Engineer: Which surface of the target does the binder cover?

Analyst: A helical face and the neighbouring strands and loops of a BolA family transcriptional regulator from a Legionellales bacterium. All structures and outcomes here are model predictions, untested by experiment.

Engineer: The target is: MIDPRITALKDKLNSAFKPSFLDIIDDSHLHVGHAGAEDNKLHITIRIKAKALDNLKRIQQHKMIYSSMSKEIESHFHAISITIL

The starting nanobody, numbered sequentially along its chain, is: QVQLQESGGGLVQPGGSLRLSCAASGFTDSILDYGWFRQAPGKEREFVAASALAADRTNYADSVKGRFTISTDNAKNTVYLQMNSLNSGDTAVYYCAATKESFFRPSKRSDFDYWGQGTQVTVSS

A model of the two together, with the target as the first chain:
Amino acid sequence: MIDPRITALKDKLNSAFKPSFLDIIDDSHLHVGHAGAEDNKLHITIRIKAKALDNLKRIQQHKMIYSSMSKEIESHFHAISITIL
Amino acid sequence: QVQLQESGGGLVQPGGSLRLSCAASGFTDSILDYGWFRQAPGKEREFVAASALAADRTNYADSVKGRFTISTDNAKNTVYLQMNSLNSGDTAVYYCAATKESFFRPSKRSDFDYWGQGTQVTVSS
Repeated sequence: MIDPRITALKDKLNSAFKPSFLDIIDDSHLHVGHAGAEDNKLHITIRIKAKALDNLKRIQQHKMIYSSMSKEIESHFHAISITIL
Repeated sequence: QVQLQESGGGLVQPGGSLRLSCAASGFTDSILDYGWFRQAPGKEREFVAASALAADRTNYADSVKGRFTISTDNAKNTVYLQMNSLNSGDTAVYYCAATKESFFRPSKRSDFDYWGQGTQVTVSS
């Protein structure tokens, strides 16, 4: 069963970038942490390919992806890793 | 690879202020986050502050929140830690750290790939 928070993020990224490839991997089981980790927050990897990201430096690609996310996303995710294809 | 060099440590009186600097060199285009950690004698290295450049986020350990400010100068590949209202509990070796991975709230030692040698901060009356 796909977490609705991941589905919501996928929909936002699809709208913002119209990517030719988009996958969001739930890594939370690999990062089952203790202590300071916020409970019920996800650890994810975003894998994305989009023309809007082509020919940008790595930091700028990541900035564009974060800028497309709302402050609500921060409430659902502890860690986000981004792979640009 | 990435090399980090801290500076600005020293002796300061309680209530005083100090600004640490960390210059990054090498493959600095790979850096997405910077952090500061500290280690007091007989204690483990602990998180102080982090700046996620791509996420445009900062976070702080509770013990320093409101007193310390992390900032960056990307043109100089430099990260700073402004430390105000210092007390004896802030005495430690301060380490600059950097990572090539993107995090919202980098805060763990394992989140960082590169480390400086450290600069001593001593708060004494």

What does the binder swap L32M do? L32, in CDR1, rests against the target's helical R58, I59 and H62.

Analyst: The calculation favors it, making it the working design. M32 keeps the same neighbours, so its flexible, unbranched chain may simply fit them better.

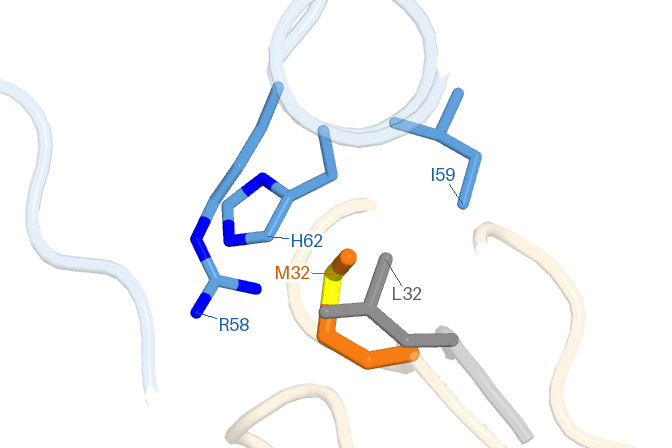
L32M beside target R58, I59 and H62, with the old side chain gray, the new one orange and target residues blue. The close-ups each come from a single predicted structure, whose polar contacts are dashed; the text goes by what most predictions agree on, which may be fewer bonds.

Engineer: What about M32E+A55F+R57E+K108H? M32 covers that helical patch, A55 touches target Y66, R57 forms a salt bridge with target E74, and K108 meets target A35.

Analyst: It falls far behind in the prediction, with no reliable binding arrangement. Placing an acid near target E74 could contribute, but no swap is isolated.

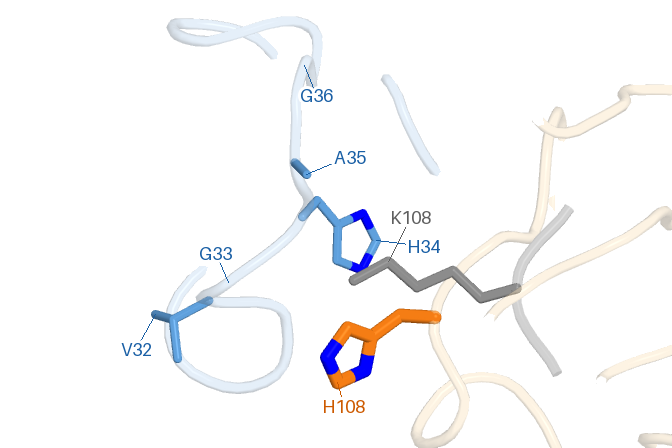
K108H near target H34, A35 and G36.

Engineer: And D29E+S102M+F103I+D111F? D29 grazes target R58. In CDR3, S102 touches target H62 and hydrogen-bonds to Y66, F103 brushes Y66, A79 and I80, and D111 has no stable partner.

Analyst: This comes out ahead and becomes the working design. M102 extends to target I80 and I82 and pairs with the I80 backbone, F111 meets H34, and E29 and I103 remain marginal. Binder R57 and E101 gain hydrogen bonds to target Y66 and H43, while K100 loses its bond to R58. Added hydrophobic burial may help, though the swaps share the credit.

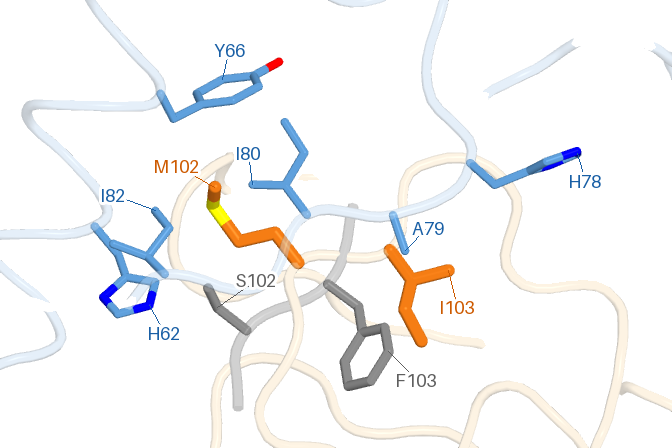
S102M+F103I among target H62, Y66, A79, I80 and I82.

Engineer: K108 now lies against target H34. How does K108R fare?

Analyst: The prediction is essentially level, so K108 stays. R108 finds no lasting contact, suggesting the lysine's contact matters little.

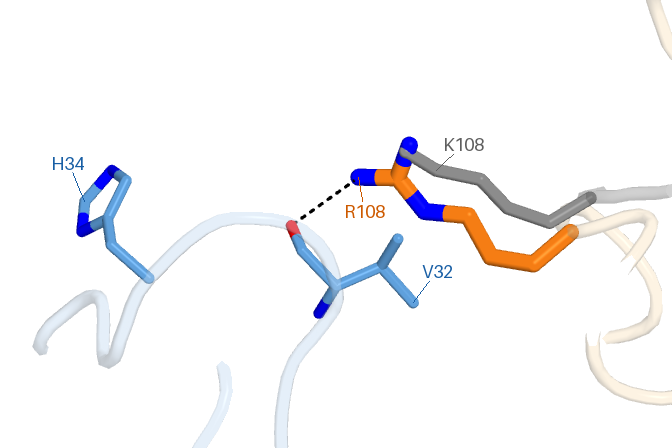
K108R near target V32 and H34.

Engineer: Consider R57I+K100T+R105W+K108D. R57 bonds to target Y66 and E74, K100 skims H62, R105 pairs with E38 beside the like-charged K41, and K108 touches H34.

Analyst: The calculation strongly disfavors it. I57 touches target Y66, T100 bonds through backbone to R58, W105 moves to I73 and E74, and D108 has no partner. Both salt bridges disappear, as does M102's packing against target I80, which together may outweigh the gains.

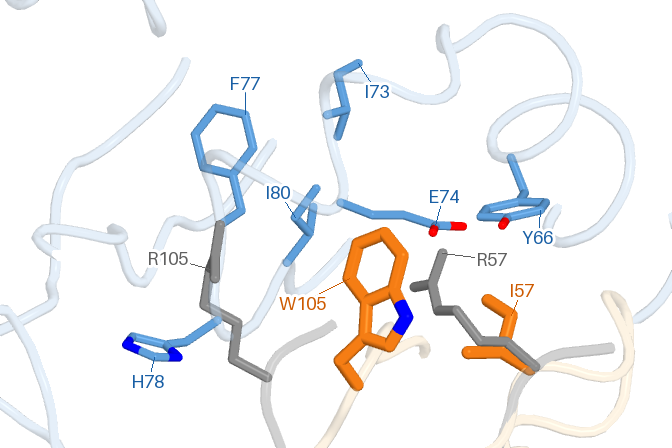
R105W+R57I near target Y66, I73 and E74, with the old binder superimposed on the new pose.

Engineer: What happens with F104W? F104 nestles among target Y66, E74, F77, H78 and I80, pairing with the H78 backbone.

Analyst: It lands far behind, and the model cannot place the binder confidently. The larger indole probably overfills the pocket.

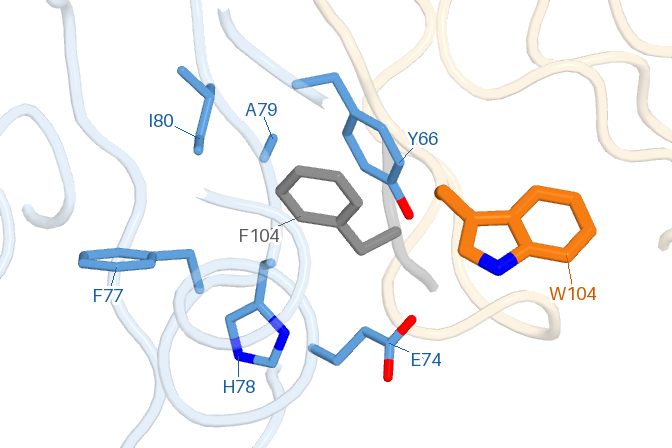
F104W among target Y66, E74, F77, H78 and I80.

Engineer: And F111Y, where the phenyl ring leans on target H34?

Analyst: The calculation favors neither, so F111 remains. Y111 adds packing and a hydrogen bond with target H78, while binder K108 loses H34. An extra bond need not bring a net gain.

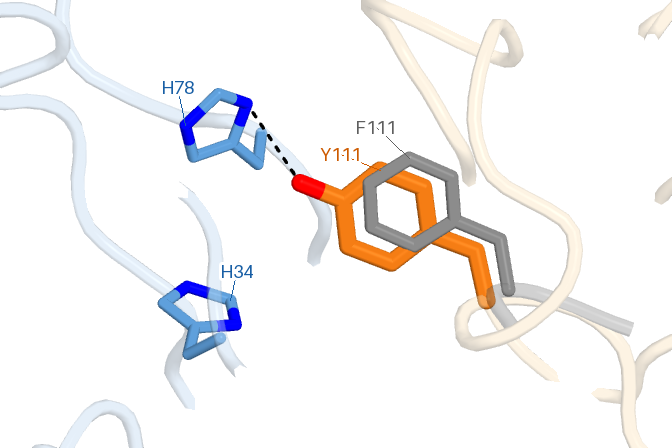
F111Y beside target H34 and H78.

Engineer: How about A54V+R57K+F104T+F111V? A54 touches target H62 and K63, R57 holds Y66 and E74, F104 fills its pocket, and F111 meets H34.

Analyst: That variant is disfavored. V54 adds target Y66, K57 keeps only the salt bridge, and V111 merely grazes H31. T104 hydrogen-bonds to the target's F77 and H78 backbone but leaves Y66 and I80. Lost aromatic packing is a plausible cost, though not separable here.

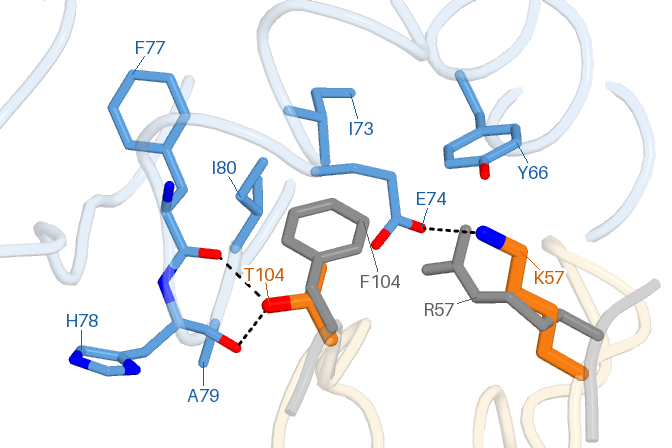
F104T+R57K near target Y66, E74, F77, H78 and I80.

Engineer: M102 lies between target H62, Y66, I80 and I82. What does M102L give?

Analyst: A large drop in the prediction, with no trustworthy pose. Leucine is also hydrophobic, but its shorter, branched shape may not fit between helix and strand.

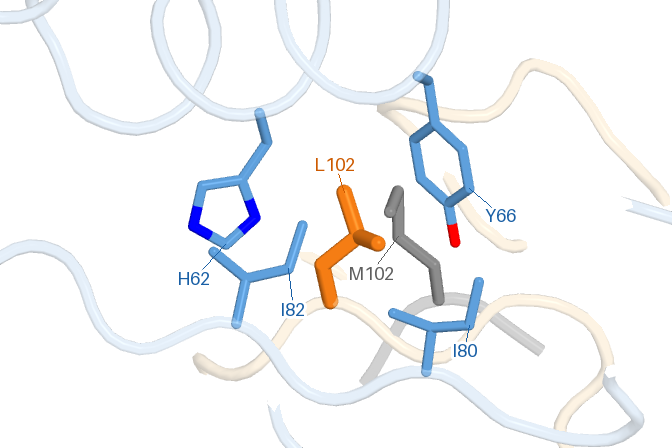
M102L among target H62, Y66, I80 and I82.

Engineer: What about A54V alone, in CDR2 against target H62 and K63?

Analyst: It comes out about even and isn't kept. V54 also reaches target Y66, so there seems to be room, but little reward for filling it.

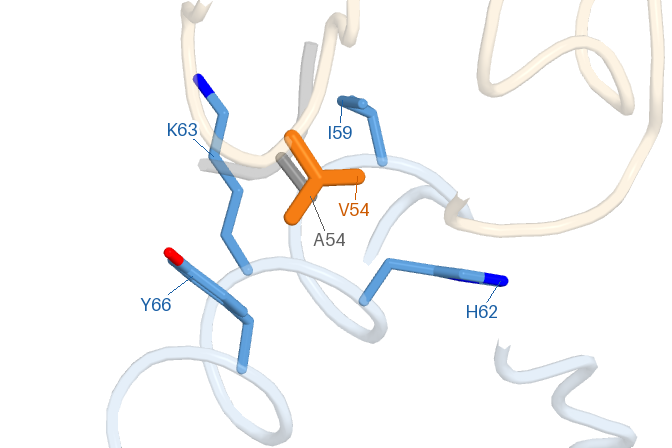
A54V beside target H62, K63 and Y66.

Engineer: Take M32W+K100F+F104N+K108S. M32 sits on the target helix, K100 brushes H62, F104 occupies the Y66 pocket, and K108 touches H34.

Analyst: The calculation heavily disfavors it and settles on no dependable complex. Extra bulk at 32 or the missing ring at 104 could each be responsible.

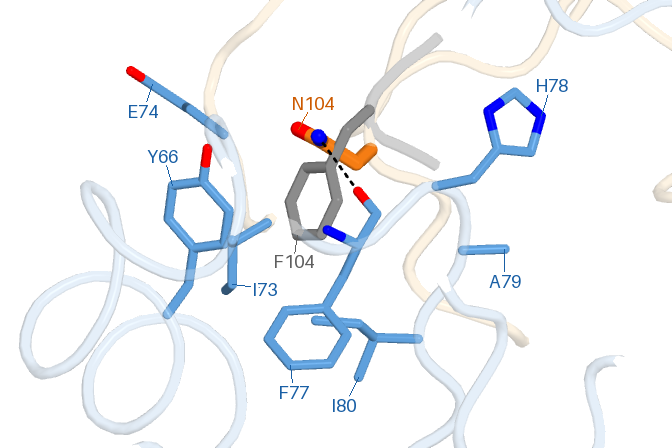
F104N among target Y66, E74, F77, H78 and I80.

Engineer: And D56G+E101V+M102F+R105P? D56 has no regular contact, E101 bonds to target H43 and touches S81, M102 spans helix and strand, and R105 meets E38 and K41.

Analyst: It finishes far behind, without a credible pose. A rigid ring at 102 or proline's backbone constraint might disrupt CDR3, but the cause is unresolved.

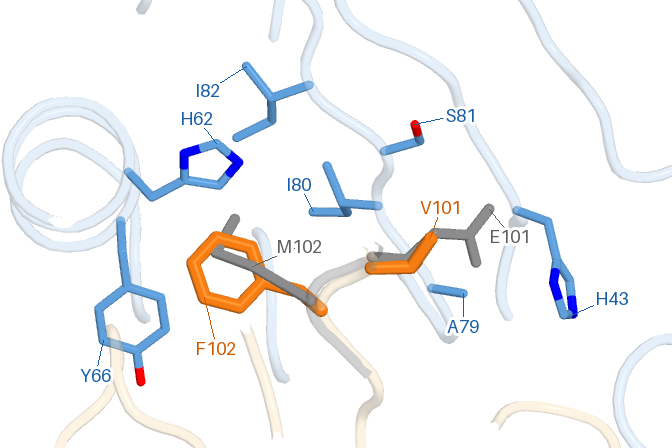
M102F+E101V near target H43, H62, Y66, I80 and S81.

Engineer: What does R57F do, given the arginine's bonds to target Y66 and E74?

Analyst: It is sharply disfavored, and the binder's placement becomes uncertain. Phenylalanine can supply neither the hydrogen bond nor the salt bridge, which likely explains the loss.

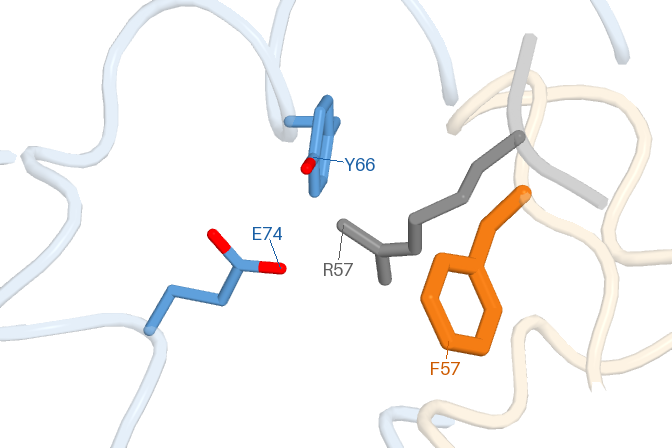
R57F beside target Y66 and E74.

Engineer: And R105S? R105 has a salt bridge with target E38 while sitting near the positive K41.

Analyst: The prediction puts it ahead, and it joins the working design. S105 settles against target H78, hydrogen-bonding to it and pairing with its backbone. That fit, plus relief from repulsion by K41, may more than repay the salt bridge.

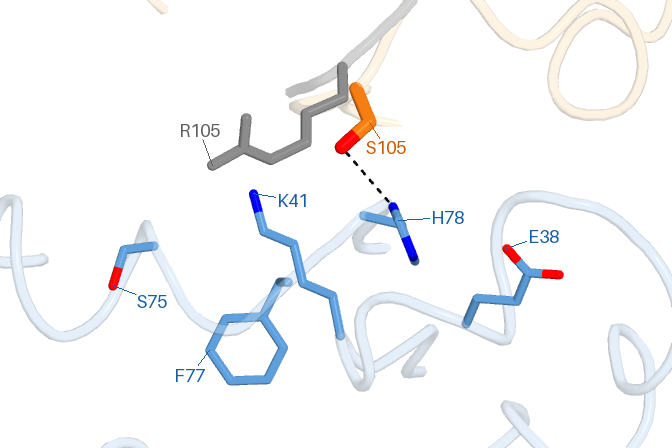
R105S near target E38, K41 and H78.

Engineer: How does M32W fare by itself, where methionine contacts target R58, I59 and H62?

Analyst: It trails by a wide margin, with no convincing docking. This patch accommodates leucine and methionine, so tryptophan is probably too bulky.

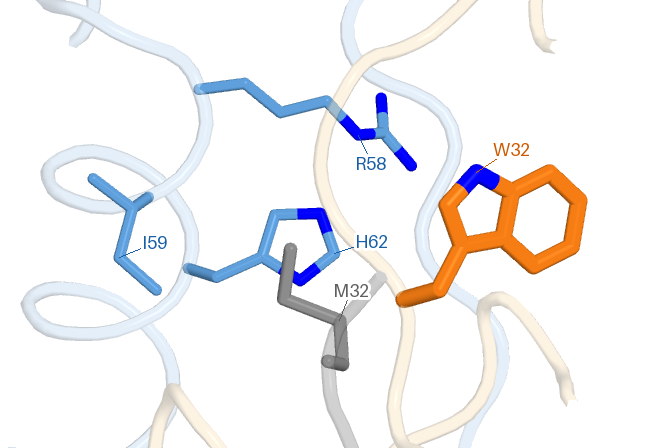
M32W beside target R58, I59 and H62.

Engineer: What about E101S+K108N? E101 bonds to target H43 and rests on S81, while K108 now just grazes G36.

Analyst: The pair is favored and carried forward. S101 trades target H43 for a hydrogen bond to S81, and N108 only brushes A35 and G36. A short polar group may suit that strand, but neither swap is isolated.

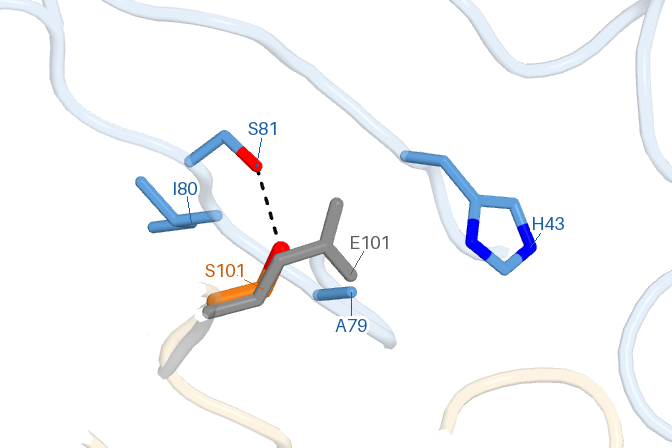
E101S beside target H43 and S81.

Engineer: Which design is best overall?

Analyst: The one carrying D29E+L32M+E101S+S102M+F103I+R105S+K108N+D111F. It comes out far ahead of the start, with a confidently predicted interface: QVQLQESGGGLVQPGGSLRLSCAASGFTESIMDYGWFRQAPGKEREFVAASALAADRTNYADSVKGRFTISTDNAKNTVYLQMNSLNSGDTAVYYCAATKSMIFSPSNRSFFDYWGQGTQVTVSS

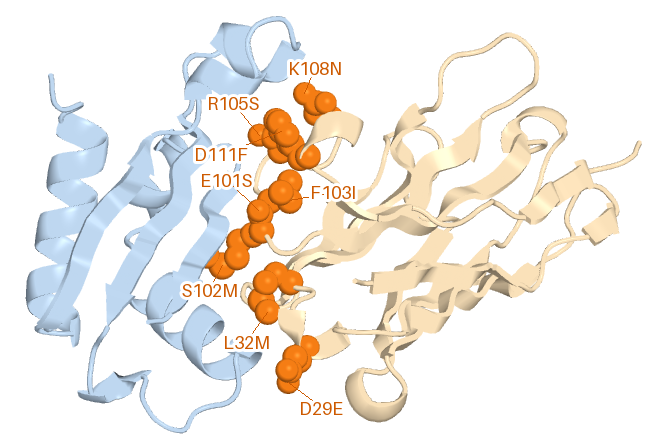
The final complex, with the target pale blue, the binder pale orange and side chains that differ from the start as orange spheres.

Engineer: So what does this target want from a binder?

Analyst: The predictions favor flexible hydrophobic chains in two places: binder M32 against target R58, I59 and H62, and binder M102 between target H62, I80 and I82. They favor a phenyl ring at binder 104, in the pocket around target Y66, and arginine at 57, linking target Y66 and E74. Serine suits binder 105 beside target H78, and possibly 101 beside target S81, while CDR3 pairs with the target backbone at H78 and I80.

Binder 54 tolerates alanine or valine, 111 phenylalanine or tyrosine, and 108 seems peripheral. The calculations argue against tryptophan at 32 or 104, leucine at 102 and phenylalanine at 57.